User: The target is a lipoyl-binding domain-containing protein from Brevibacillus.

Target sequence: MGLRYDVISPFAGAIERILFRTGERVHEGEVIFTLVDGQKSIDILAPVSGIIDAVEVERGDLVIASMILASIMLRYECERT

Starting antibody Fv, numbered sequentially along each chain: VH: QVQLQESGPGLVKPSETLSLTCTVSGFSISIGLWHWVRQAPGKGLEWLGVIFSGGYTYYNTPFTSRLTISVDTSKNQFSLKLSSVTAADTAVYYCARDEDGALEHWGQGTLVTVSS VL: EIVLTQSPDFQSVTPKEKVTITCRASQSVSKNLHWYQQKPDQSPKLLIKHASELASGIPSRFSGSGSGTDFTLTINSLEAEDAATYYCQQNYDYPLTFGQGTKLEIK

Backbone model:
């Protein structure tokens, strides 16, 4: 059984870059998305380490604050040898 | 293969509006970032602006009052309108597709001449 | 606005020599620096993305290096077909900007 953590947008803006795909490993603090808000480019960081379970947005999408951008699966079921 | 092709009038009179269309094939315009770049004869490349597929636009500072970039998802096209043109706007105009920040695919370019 | 300054503006070079072109940014652009080749009457062609990644279909004699403010494009064994104008471009901050260009000619 794994825990899932949502990656949310802290602000309204537009998705500029998506740096990870479904199935890739990410480490806490790595940039998953960049978001443009006016003239500013804002990094959206991984809140935890794990495997990207889903990416809910595409490059160029408009997003609002609190929108779910992706989910990260922490620890997969295969814990036995 | 992604292909981009500019189209529009090659001659525009001063004070009128320059209007160009970029037709995209091999990729959906509903995803990604789409750019216009120009190059005056014998000069360097000048970035004009970008449209995000969702409609967000950013225009280079000199053009903020004159430039409009728009997208038509049903035709898989994006367009440029530049108002109040002068001879200084004579250039080859390129459309380009952004791939993770780099302009990976370019149209062939179209020369627009501003002359009486 | 981030200014990119290329050096040299022009270089005349003998085939098979190593060529180095530099691009200096007015502030850090991290690795968000790309290189393009443009031959007369042609569209620009992406050579190097993200400072050092070779674009698809580009010969391995081309390479890029750098981070922050100082970047280099290298052609390790120049061929006649490499005569062109080369541009750096940053996408770290809007507006996107290009360097002024470096024209490379064959002796």
């Amino acid at each position: 059984m794994g825990l899932r953590y949502d990656v949310i947008s802290p602000f309204a803006g537009a998705i500029e870059r998506i740096l990870f795909r479904t199935g890739e490993r990410v480490h806490e603090g790595e940039v998953i998305f960049t978001l443009v808000d006016g003239q500013k480019s804002i990094d959206i960081l991984a809140p935890v380490s794990g495997i990207i379970d889903a990416v809910e947005v595409e490059r160029g999408d408009l997003v609002i604050a609190s929108m779910i951008l992706a989910s990260i699966m922490l620890r997969y079921e295969c814990e036995r040898t | 293969q992604v292909q981009l092709q500019e189209s529009g009038p090659g001659l525009v009179k001063p004070s009128e509006t320059l209007s160009l269309t970029c037709t995209v094939s091999g990729f959906s315009i509903s995803i990604g970032l789409w750019h216009w770049v120009r190059q005056a004869p014998g000069k360097g490349l000048e970035w004009l602006g970008v449209i995000f597929s969702g409609g967000y636009t950013y225009y280079n500072t000199p053009f903020t009052s004159r430039l409009t970039i728009s997208v038509d998802t049903s035709k898989n096209q994006f367009s440029l309108k530049l108002s109040s043109v002068t001879a200084a706007d004579t250039a080859v105009y390129y459309c380009a597709r952004d791939e993770d920040g780099a302009l990976e695919h370019w149209g062939q370019g179209t020369l627009v001449t501003v002359s009486s | 606005e981030i200014v990119l300054t290329q050096s040299p503006d022009f270089q005349s070079v003998t085939p098979k020599e190593k060529v180095t072109i530099t691009c200096r940014a007015s502030q850090s652009v991290s690795k968000n620096l790309h290189w393009y080749q443009q031959k007369p009457d042609q569209s620009p062609k992406l050579l190097i993305k993200h400072a050092s990644e070779l674009a698809s279909g580009i010969p391995s004699r081309f390479s890029g290096s750098g981070s922050g403010t100082d970047f280099t494009l290298t052609i390790n064994s120049l061929e006649a077909e490499d005569a062109a104008t080369y541009y750096c471009q940053q996408n770290y901050d809007y507006p996107l900007t290009f360097g002024q260009g470096t024209k490379l000619e064959i002796k």

Advisor: All structures and outcomes here are model predictions, and none has been tested experimentally.

User: What does VH Y56→F do?

Advisor: Predicted affinity is about the same, so the starting design stays as the template, the best design so far. Phenylalanine still lies against target A14 and V36, and it touches target G38 where the tyrosine formed a hydrogen bond to the backbone. VH Y58 also loses its hydrogen bond to target Q39. The ring at position 56 seems to matter more than its hydroxyl.

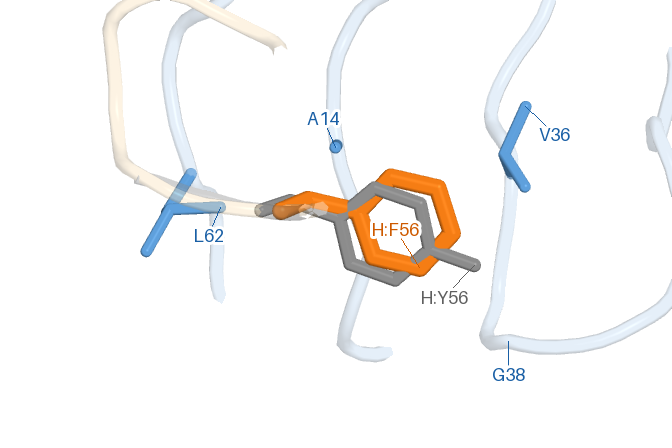
VH Y56→F, with the old side chain in gray, the new one in orange and target A14, V36, G38 and L62 in blue. Throughout, dashed lines are the polar contacts of just the one model drawn; the text goes by what most predictions agree on, which may be fewer bonds.

User: What about VL L96→Y?

Advisor: This replacement is expected to enhance affinity, and it joins the template. Leucine has no consistent contact with the target, whereas the longer tyrosine just reaches target E16. It may fill space at the edge of the interface, though so light a contact is a thin explanation. The hydrogen bond from VH Y58 to target Q39 disappears here too.

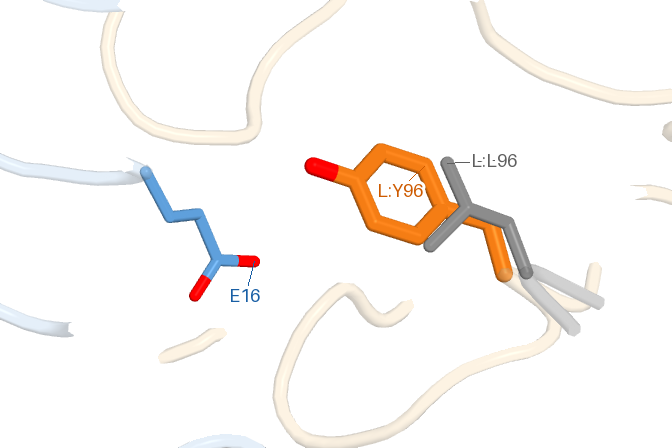
VL L96→Y beside target E16.

User: And VL Y96→M at the same position?

Advisor: Methionine is predicted to diminish binding sharply, so tyrosine stays. The light touch on target E16 goes, and no lasting contact replaces it. Both leucine and methionine fare worse than tyrosine, which suggests a role for its ring or hydroxyl, but the contacts do not explain the size of this drop.

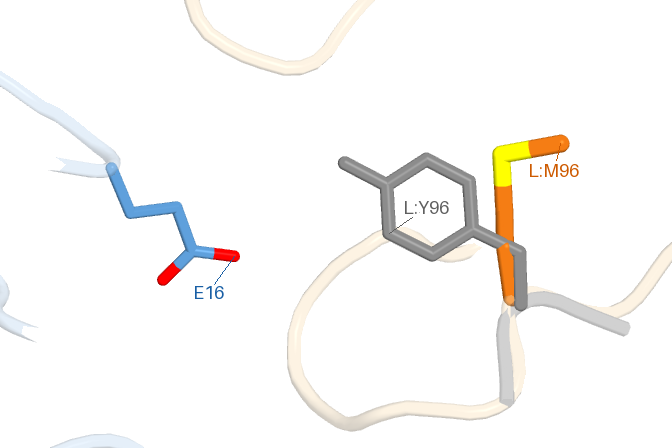
VL Y96→M with target E16.

User: How does VH I31→R fare?

Advisor: It is expected to reduce affinity, and the template keeps isoleucine. Both side chains rest against target E58 from CDR-H1, and arginine adds salt bridges to target E58 and D61. Those look favorable, but exposed ion pairs may not repay the cost of displacing water and immobilizing a long side chain.

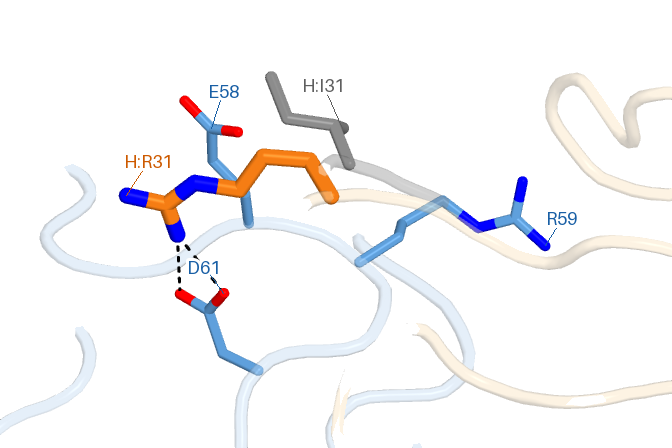
VH I31→R near target E58, R59 and D61.

User: What happens with VH G54→L?

Advisor: A large loss of affinity is predicted, and the variant is set aside. This CDR-H2 glycine forms a backbone-to-backbone hydrogen bond with target G60. With leucine, the complex cannot be modelled reliably. A side chain may crowd this close approach, or the loop may need backbone angles that suit glycine.

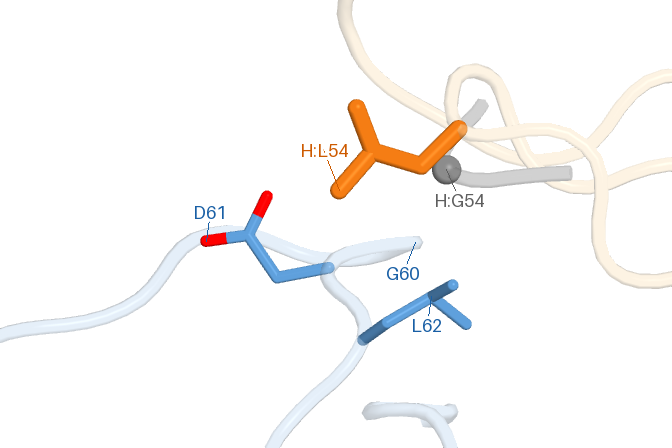
VH G54→L overlaid on the template's pose, with target G60, D61 and L62.

User: What if VH Y58→L and VH D100→Q come together?

Advisor: The pair is predicted to boost binding, and both enter the template. In CDR-H2, leucine preserves the contact that tyrosine makes with target Q39. In CDR-H3, aspartate only grazes target R17 and R59, while the longer, neutral glutamine settles against R17. That closer fit may help, but neither replacement is tested alone, so the credit cannot be divided.

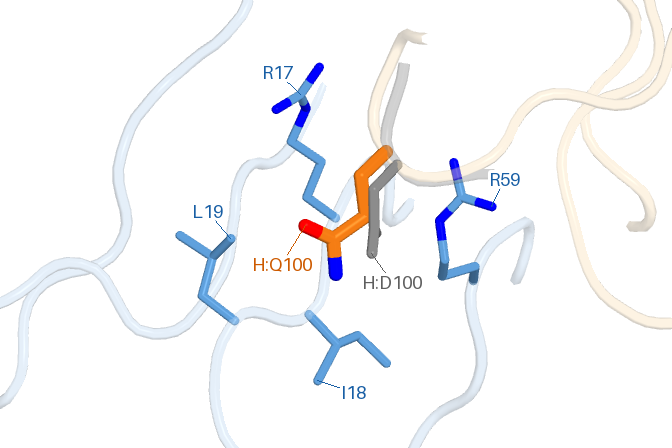
VH D100→Q with target R17, I18, L19 and R59.

User: What is the effect of VH G32→Y?

Advisor: It is expected to reduce affinity greatly, so glycine remains. Tyrosine retains the main-chain hydrogen bond to target R59, but VH S53 loses its own bond to that residue's backbone. A bulky ring in CDR-H1 plausibly disturbs how the neighboring CDR-H2 sits on the target.

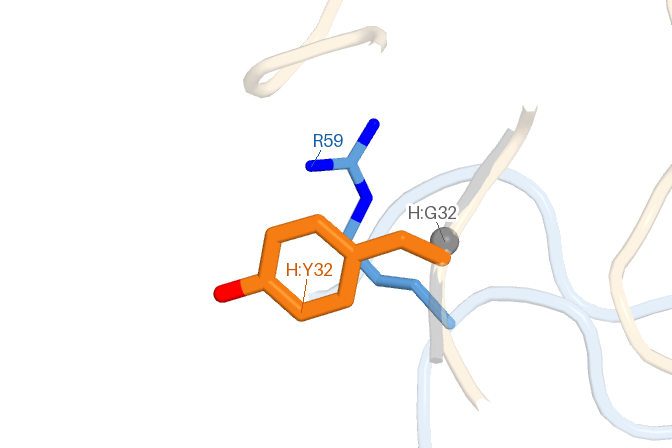
VH G32→Y next to target R59.

User: How about VH I31→V with VH F52→Y?

Advisor: This variant is predicted to diminish binding severely, and neither replacement is kept. Valine still touches target E58, and tyrosine covers the same target patch as phenylalanine: A14, I15, E16, V36 and G60. The unchanged contacts leave the loss unexplained. Burying a hydroxyl could be costly, as could trimming the isoleucine, and this pair cannot separate the two.

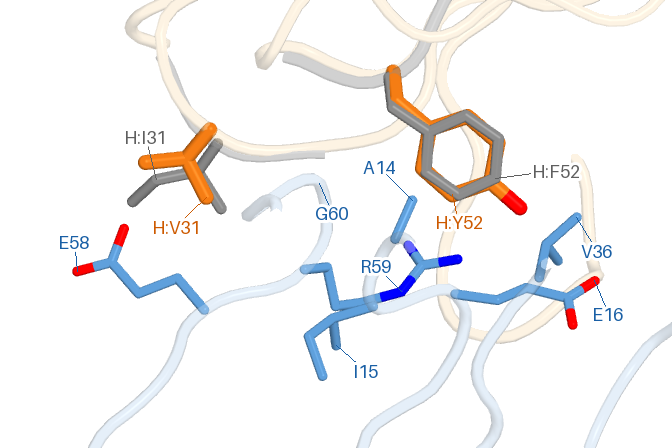
VH F52→Y and VH I31→V with target A14, I15, E16, V36, E58 and G60.

User: And VH F52→K by itself?

Advisor: Predicted affinity falls steeply, so phenylalanine stays. Its ring spans a largely nonpolar patch around target A14, I15 and V36, while the lysine variant has no dependable binding pose. Even with target E16 nearby, a flexible charged chain is probably a poor substitute for a flat hydrophobic face.

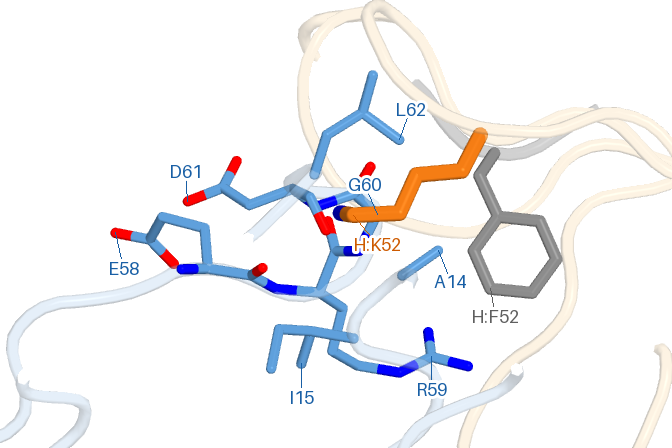
VH F52→K placed on the template's pose, with target A14, I15, R59 and G60.

User: What do VH F52→D and VH Q100→Y do together?

Advisor: They are expected to reduce affinity drastically, and the template is unchanged. In it, VH F52 covers the patch around target A14 and VH Q100 lies against target R17. The variant's placement is too uncertain to assign contacts. Losing the ring is a reasonable suspect given the lysine result, but the new tyrosine may also contribute.

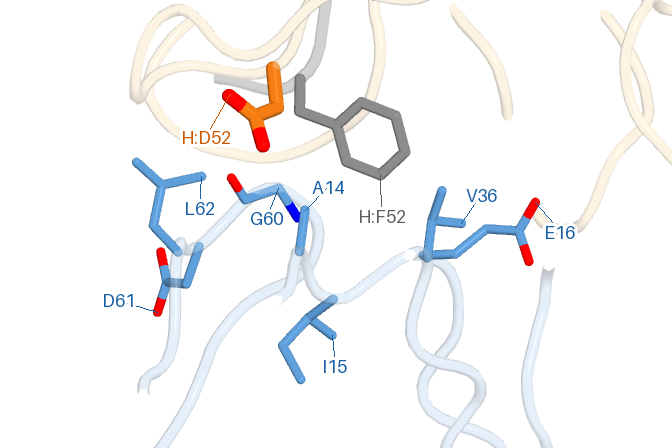
VH F52→D superimposed on the template's pose, with target A14, I15, E16, V36 and G60.

User: Where does VH D98→G lead?

Advisor: It is predicted to diminish binding strongly and is dropped. Glycine keeps the hydrogen bond from this CDR-H3 backbone to target R59 but loses the salt bridge. VH E99 pairs with R59 instead, and VL Y94 gains contact with target V36, yet the positive VH R97 now sits close to R59. Repulsion, perhaps with a looser loop, may outweigh those gains.

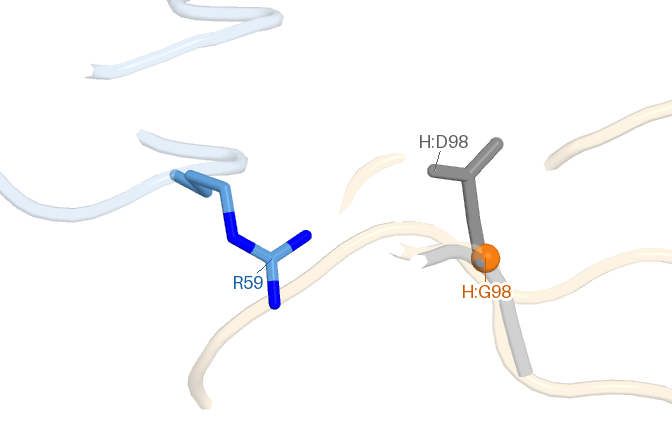
VH D98→G beside target R59.

User: What about VH G32→S plus VH Q100→P?

Advisor: Together they are expected to reduce affinity, so neither is carried forward. Serine keeps the backbone bond to target R59 and adds another hydrogen bond to it. Proline touches target R17, as glutamine does, and R59 as well. However, VH L33 loses contact with target E16. Either replacement could strain its loop enough to offset the new interactions.

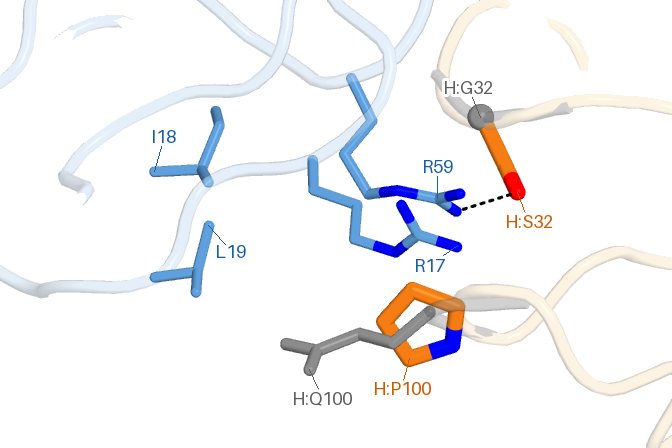
VH Q100→P and VH G32→S with target R17, I18, L19 and R59.

User: How does VH E99→R compare with the template?

Advisor: Modelled binding is much weaker, and glutamate is retained. Either residue only brushes target R59, so direct contacts say little. Charges act at a distance, though, and turning a negative side chain positive near that arginine probably creates repulsion.

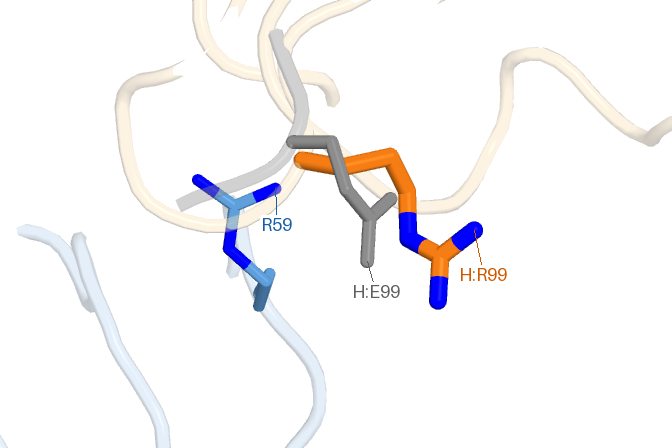
VH E99→R near target R59.

User: What does VH G54→N give?

Advisor: Asparagine is predicted to diminish binding heavily, so glycine stays. The template's backbone bond to target G60 cannot be checked in this variant because no trustworthy pose emerges. With polar asparagine and nonpolar leucine faring alike, space or backbone shape is a likelier constraint than polarity.

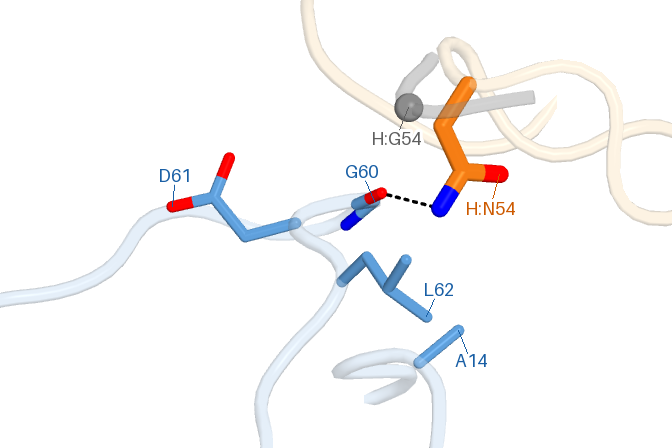
VH G54→N with target A14, G60, D61 and L62.

User: And VH L58→V combined with VH R97→D?

Advisor: This variant is expected to enhance affinity and becomes the template. Valine meets target Q39 as leucine does. Neither arginine nor aspartate at VH 97 makes a persistent target contact, and VH D98 loses its salt bridge to target R59, so the contacts do not account for the gain. A more negative CDR-H3 may suit target R17 and R59, although the two replacements are not tested separately.

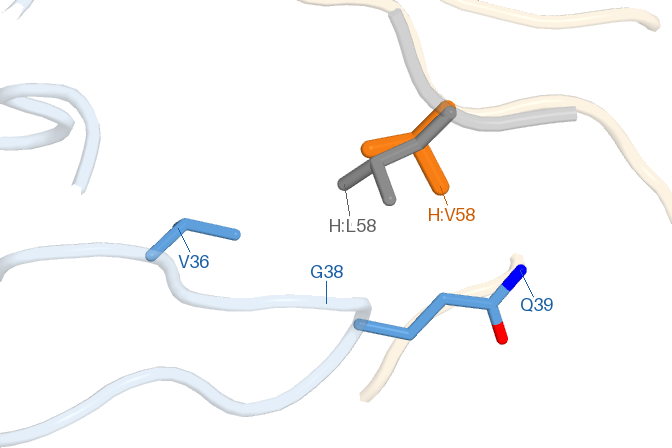
VH L58→V with target V36, G38 and Q39.

User: Which design is best overall?

Advisor: The current template is, with far stronger predicted binding than the start and a confidently modelled interface. It carries VL L96→Y and VH Y58→V, R97→D and D100→Q.

Its sequence is: VH: QVQLQESGPGLVKPSETLSLTCTVSGFSISIGLWHWVRQAPGKGLEWLGVIFSGGYTVYNTPFTSRLTISVDTSKNQFSLKLSSVTAADTAVYYCADDEQGALEHWGQGTLVTVSS VL: EIVLTQSPDFQSVTPKEKVTITCRASQSVSKNLHWYQQKPDQSPKLLIKHASELASGIPSRFSGSGSGTDFTLTINSLEAEDAATYYCQQNYDYPYTFGQGTKLEIK

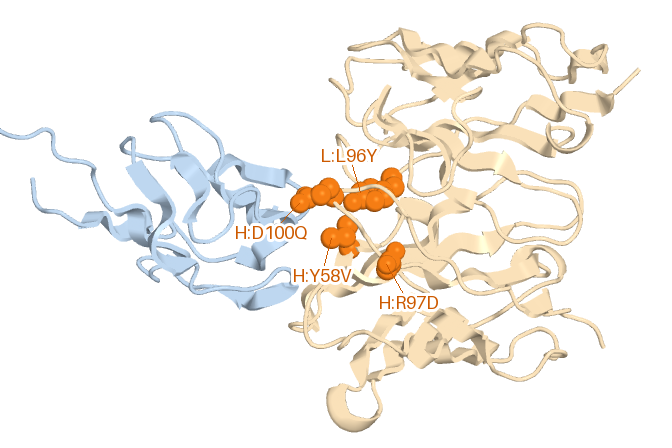
The whole final complex, with the target in pale blue, the binder in pale orange and side chains that differ from the start as orange spheres.

User: What does this target want from a binder?

Advisor: The predictions favor a close fit to the backbone of target R59 and G60, made by glycines at VH 32 and 54 and serine at VH 53. Beside them, they favor phenylalanine at VH 52 over target A14, I15 and V36, with tyrosine or phenylalanine at VH 56. Aliphatic side chains serve at VH 31 and 58, against target E58 and Q39 respectively.

They also favor an acidic CDR-H3 facing the target's arginines. In the best design, VH D98 forms a salt bridge with target R17, while VH Q100 lies along R17 and hydrogen-bonds to the backbone of target I18. Tyrosines at VL 94 and 96 add hydrogen bonds to target E16 and R17 respectively.

The predictions argue against enlarging either glycine, putting a charge at VH 52, removing the acid at VH 98, placing arginine at VH 31 or 99, or exchanging VL Y96 for a nonaromatic hydrophobic residue. Extra salt bridges or hydrogen bonds alone do not guarantee better predicted binding.